# Mutating an antibody Fv against D-ribose pyranase

The starting design was an antibody Fv modelled against D-ribose pyranase from Pseudomonas fluorescens. It sat on the target mainly through CDR-H3, with support from CDR-H1, CDR-H2 and CDR-L3.

Target: MKKTPLLNVALSRLIASLGHGDVVVIGDAGLPVPPGVELIDLALTHGVPDFVSTLKVVLSEMQVESHALAKEIFDKQPTALSTLDELNDEGSLGRRDLLSHEQFKVLSRQARAIVRTGECQPYCNIVLVAGVTF

Starting design: VH: QVQLVQSGAEVKKPGASVKVSCKASGYTFGYHYINWVRQAPGQGLEWMGDIDPYSGKTQYDKKFQGRVTMTRDTSISTAYMELSRLRSDDTAVYYCARFLWFDVPDEDGNVWGQGTTVTVSS VL: DIQMTQSPSFLSASVGDRVTITCRASQGISHKLAWYQQKPEKAPKRLIYAAKDLESGVPSRFSGSGSGTEFTLTISSLQPEDFATYYCQQHWGNGLTFGQGTKLEIK

Binder residues carry H: or L: for the heavy or light chain, and target residues have no prefix. Numbering is sequential along each chain.

In CDR-H3, H:F102 nestled into a pocket formed by H67, A68, D97, L107 and V129, while H:V104 lay against the helix bearing Q103, V106 and L107. The backbones of H:D103 and H:P105 hydrogen-bonded to Q110 and Q103 respectively, and H:E107 bonded to S100. H:Y33 and H:W101 rested on R95, which formed a salt bridge with H:D50. H:Y31 covered F74 and L98, and L:W92 met H20.

None of these binders was made or assayed; all structures and binding effects are predictions.

## Design 1: H:Y31Q/H:Y33H/H:D50Y/H:P105S

These mutations left predicted binding about where it started. H:Y50 replaced the salt bridge to R95 with packing, and H:H33 added a hydrogen bond to the R96 backbone. H:Q31 kept L98 but exchanged F74 for K71, while H:S105 preserved the backbone bond to Q103. Gains and losses may have cancelled, and the start remained the working design.

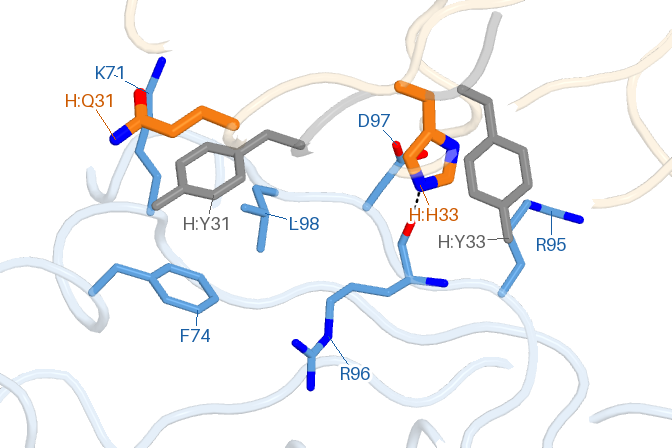
H:Y31Q and H:Y33H near K71, F74, R95, R96 and L98, with old side chains gray, new ones orange and target residues blue. Throughout, dashed lines are the polar contacts of just the one model drawn; the text goes by what most predictions agree on, which may be fewer bonds.

## Design 2: H:Y33Q/H:D50Y/H:W101E/L:W92L

The calculation was essentially indifferent to this set, so it was not kept. H:Y50 again gave up the salt bridge to R95, but H:E101 supplied another, suggesting that the arginine could take its acidic partner from either loop. H:Q33 moved from R95 to R96, bonding to its backbone, and L:L92 still leaned on H20.

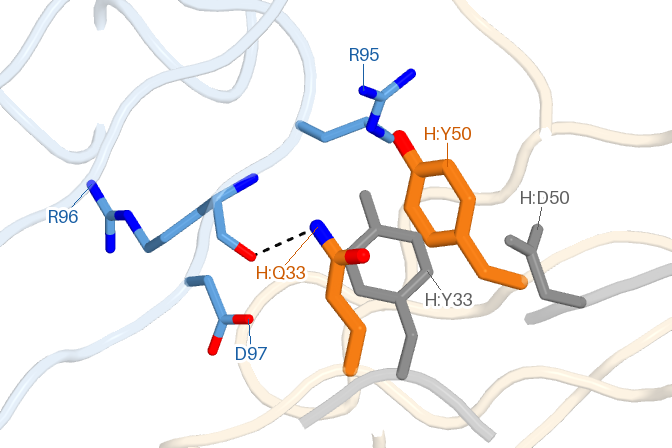
H:Y33Q and H:D50Y beside target residues R95, R96 and D97.

## Design 3: H:F102M

On its own, H:F102M was predicted to strengthen binding. Methionine retained the ring's partners, reached S66 as well, and gained a backbone hydrogen bond to D97. A flexible, unbranched hydrophobic chain probably fitted this partly polar pocket more comfortably than a rigid ring. This became the working design.

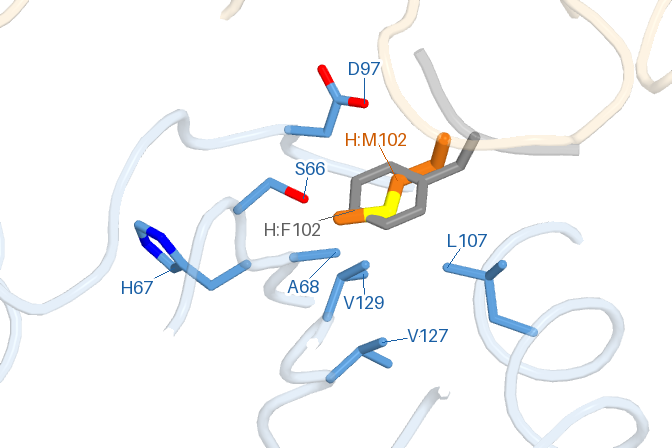
H:F102M among target residues S66, H67, A68, D97, L107 and V129.

## Design 4: H:Y31D/H:H32Y/H:M102I/L:W92F

This combination was predicted to weaken binding sharply. H:I102 lost S66, H67 and V129, plausibly because isoleucine branches near the backbone and lacks methionine's reach. H:D31 let go of F74, and L:F92 could not keep the hydrogen bond that tryptophan made to H20 in the working design. A new bond from H:Y32 to K71 and a salt bridge from L:K32 to E65 did not compensate.

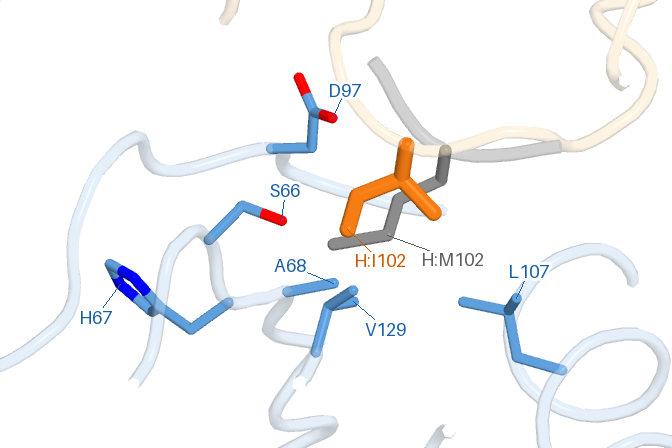
H:M102I with target residues S66, H67, A68, D97, L107 and V129.

## Design 5: H:W101F/H:M102F/H:P105E/H:E107D

The calculation strongly disfavored these CDR-H3 mutations. The contacts explained little: every mutated position kept its partners, although H:V104 slipped off V106. Undoing the methionine likely contributed, and removing proline may have loosened the loop, but neither effect was separated from the rest.

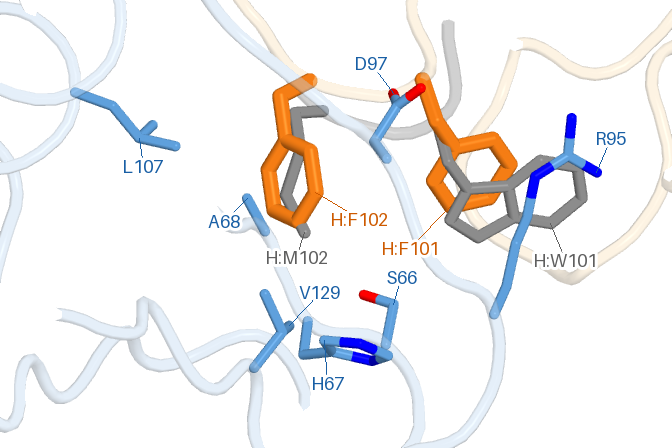
H:M102F and H:W101F near target residues A68, R95, D97 and L107.

## Design 6: H:Y33E/H:Y54Q/H:M102S/H:P105T

Together, these changes were predicted to destabilize the complex severely. No reliable binding arrangement emerged, so only the old contacts offered clues. H:Y33 had rested on R95 and R96, H:Y54 had hydrogen-bonded to D85, and H:M102 had occupied the pocket. Substituting smaller polar side chains probably removed too much packing surface at once.

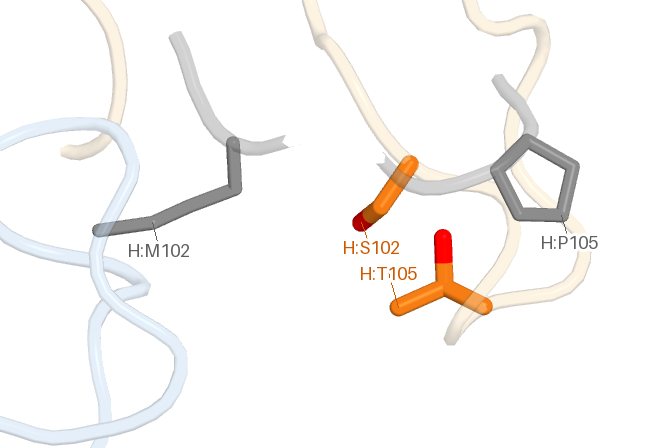
H:M102S and H:P105T, with the old binder laid onto the new pose and no target residue near enough to draw.

## Design 7: H:H32Y/H:W101K/H:V104Y/L:W92T

Predicted binding was greatly impaired by this set. The Fv shifted, and H:M102 lost S66, H67 and A68. H:Y104 contacted L99 instead of V106, and its bulk may have displaced the loop, while L:T92 no longer held H20. H:K101 formed a salt bridge with D97 but also sat near positively charged R95. H:Y32 bonded to K71 without rescuing the design.

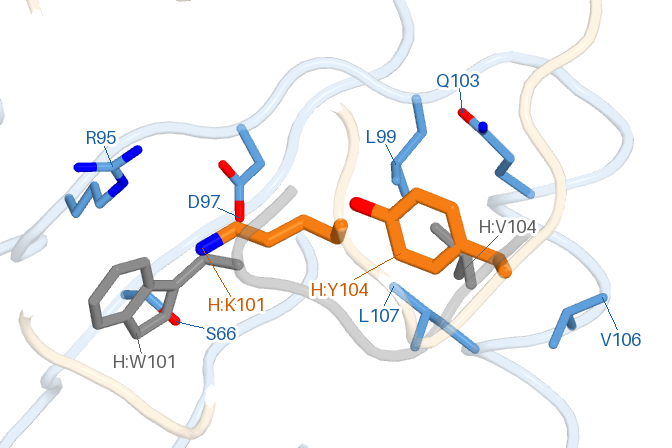
H:V104Y and H:W101K near target residues R95, D97, L99, Q103, V106 and L107.

## Design 8: H:W101R/L:K32R/L:W92F/L:G93N

These mutations were predicted to improve binding, and all entered the working design. L:R32 hydrogen-bonded to the G21 backbone, where lysine had found no lasting partner. L:F92 stayed against H20, L:N93 only brushed the target, and the unchanged L:N94 now bonded to the E65 backbone and lay against R95.

Better light-chain engagement may have outweighed the apparent costs: H:R101 put a positive charge beside R95, and H:M102 lost its S66 contact and backbone bond to D97. No single mutation could be credited.

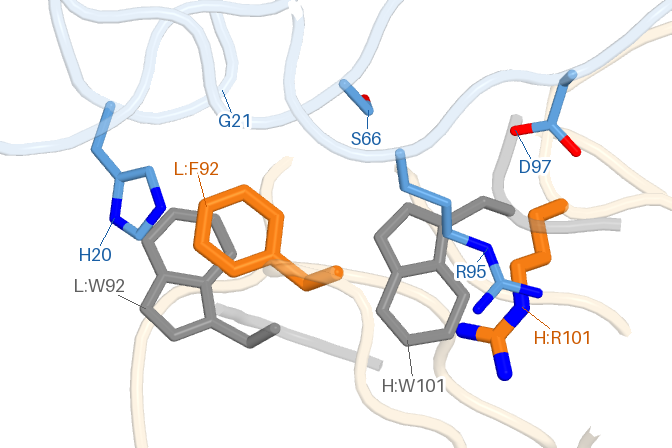
H:W101R and L:W92F with target residues H20, G21, S66, R95 and D97.

## Design 9: H:H32W/H:Y33D/H:D103F/H:V104N

Against the new working design, this group was heavily disfavored by the calculation. The Fv could not be placed with any certainty. H:H32 and H:D103 had been making only marginal contact, and there may have been no room for large rings there. The other mutations removed the tyrosine resting on R95 and made polar the position facing Q103 and L107, either of which could have hurt.

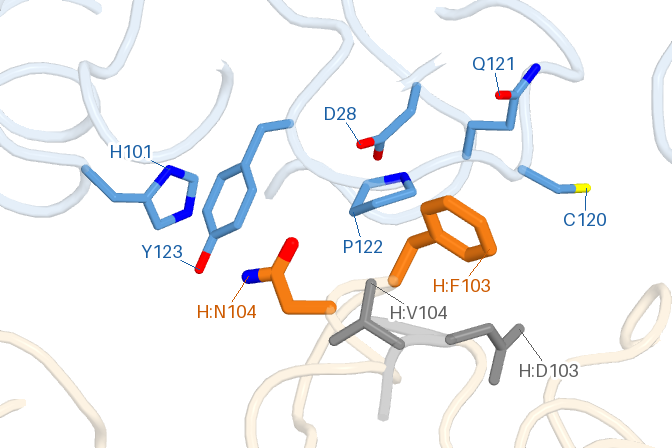
H:V104N and H:D103F, with the old binder laid onto the new pose, near target residues D28, H101 and C120 to Y123.

## Design 10: H:Y31I/H:V104A/H:P105K/L:N94D

A large weakening of binding was predicted here. In a shifted pose, H:I31 kept L98 but lost K71 and F74. H:A104 and H:K105 largely released the helix, consistent with alanine being too short to replace valine. L:D94 lost the bond to the E65 backbone, perhaps because aspartate lacks asparagine's side-chain donor, and the bond from L:R32 to G21 also disappeared.

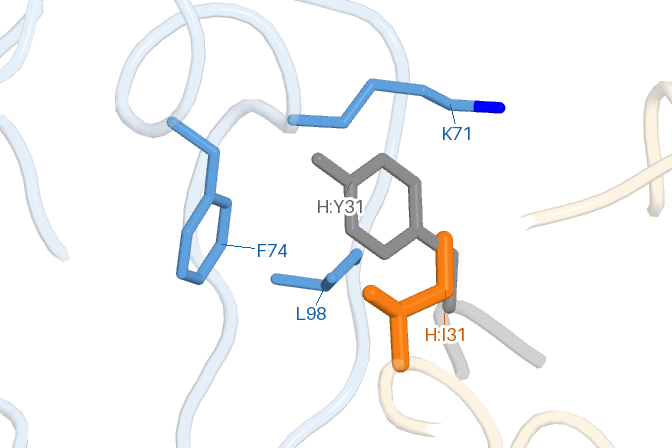
H:Y31I beside target residues K71, F74 and L98.

## Design 11: H:M102I/L:R32K/L:F92W/L:N93G

Combining H:M102I with a return to the original light chain was predicted to destabilize the complex substantially. Isoleucine again reached less of the pocket, losing A68 and V129. L:W92 still met H20, but the light-chain bonds to the G21 and E65 backbones were gone, as was the salt bridge from H:D50 to R95. Both chains probably shared in the loss.

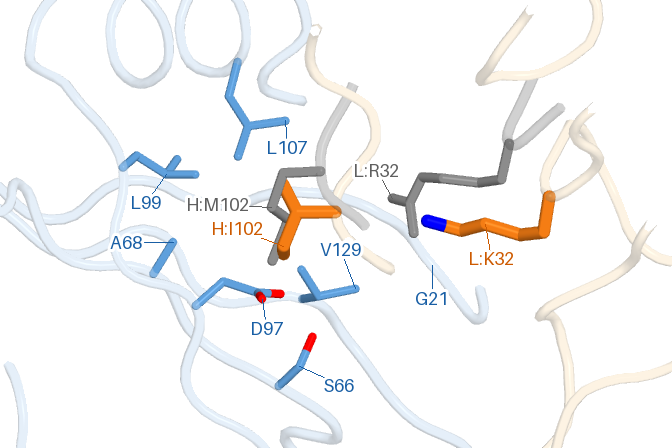
H:M102I and L:R32K with target residues G21, A68, D97, L107 and V129.

## Design 12: L:F92T

The single mutation L:F92T was predicted to impair binding. Threonine merely grazed H20, where the ring had packed, and L:R32 and L:N94 lost their bonds to the target backbone. This suggested that phenylalanine both covered H20 and helped position the nearby polar side chains.

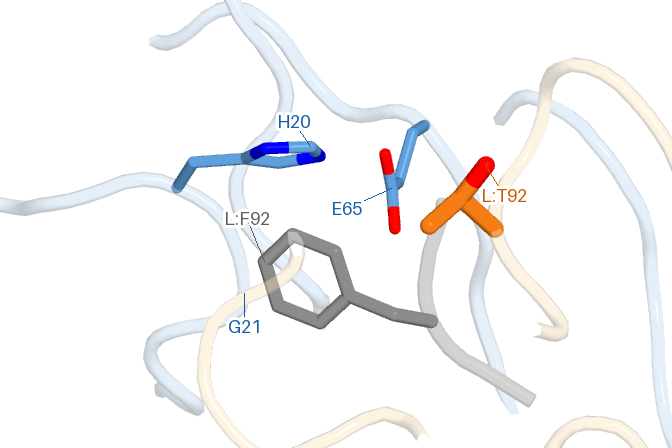
L:F92T beside target residues H20, G21 and E65.

## Design 13: L:N93S

With L:N93S, predicted binding hardly changed. Serine hydrogen-bonded to H20 and E65, which asparagine had only skimmed, but L:N94 lost its hold on E65 and R95. The loop apparently traded one set of interactions for another of similar value, and the working design kept asparagine.

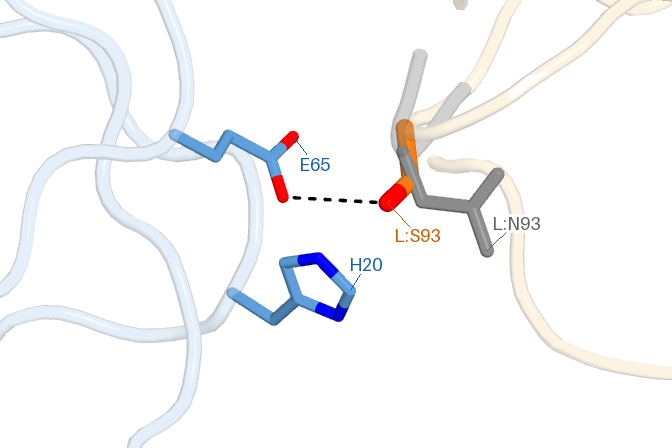
L:N93S with target residues H20 and E65.

## Design 14: H:T28N/H:H32Y/L:D53Y/L:G95S

The calculation favored this set, which was carried forward. Direct contacts did not explain why: H:Y32 lay at the fringe of K71 and L98, and the other mutated positions had no persistent target partner before or after. L:N93 did gain packing against H20. Replacing glycine with L:S95 might have steadied that loop, but the mutation was never tried alone.

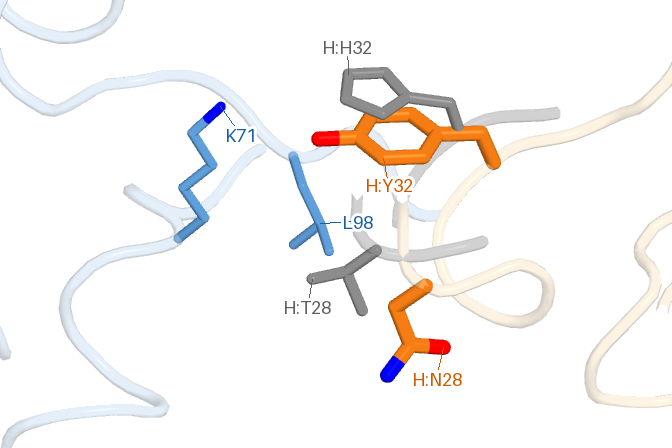
H:H32Y and H:T28N with target residues K71 and L98.

## Design 15: H:E107H

H:E107H was predicted to be roughly neutral and was not adopted. Histidine stayed against Q103 but lost the hydrogen bond to S100. Elsewhere, H:Y33 and H:Q59 gained bonds to the R96 backbone and R95 respectively, possibly offsetting that loss and the departure of H:Y31 from F74 and L98.

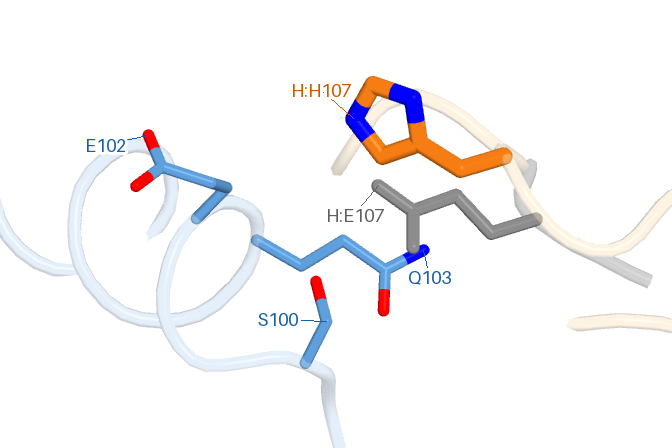
H:E107H near target residues S100, E102 and Q103.

## The resulting Fv

Design 14 was the best overall and was predicted to bind far better than the start, with a confidently modelled interface. It carried H:T28N/H:H32Y/H:W101R/H:F102M and L:K32R/L:D53Y/L:W92F/L:G93N/L:G95S.

Final design: VH: QVQLVQSGAEVKKPGASVKVSCKASGYNFGYYYINWVRQAPGQGLEWMGDIDPYSGKTQYDKKFQGRVTMTRDTSISTAYMELSRLRSDDTAVYYCARFLRMDVPDEDGNVWGQGTTVTVSS VL: DIQMTQSPSFLSASVGDRVTITCRASQGISHRLAWYQQKPEKAPKRLIYAAKYLESGVPSRFSGSGSGTEFTLTISSLQPEDFATYYCQQHFNNSLTFGQGTKLEIK

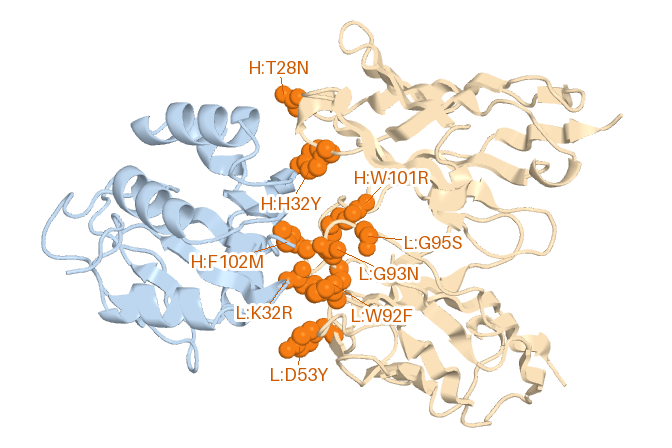
The whole final complex, with the target pale blue, the binder pale orange and side chains differing from the start as orange spheres.

## What this target wants from a binder

The predictions favored methionine at H:102, reaching into the pocket of A68, D97, L107 and V129. Its advantage over phenylalanine was isolated, whereas isoleucine and serine appeared only in strongly disfavored combinations. The favored designs also kept compact H:V104 and H:P105 against the Q103 helix, and aromatic H:Y31 over F74 and L98.

On the light chain, they favored a sizeable hydrophobic residue such as L:F92 against H20, with the hydrogen-bond donors L:R32 and L:N94 reaching the G21 and E65 backbones. Charge pairing around R95 appeared flexible, and L:93 and H:107 each tolerated a polar substitution.

The predictions argued against threonine at L:92 and, less certainly because the mutations came in groups, against acids at H:31 or H:33 and tiny, bulky or polar replacements for H:V104. Extra polar contacts did not rescue designs that gave up much of their packing in the pocket or along the helix.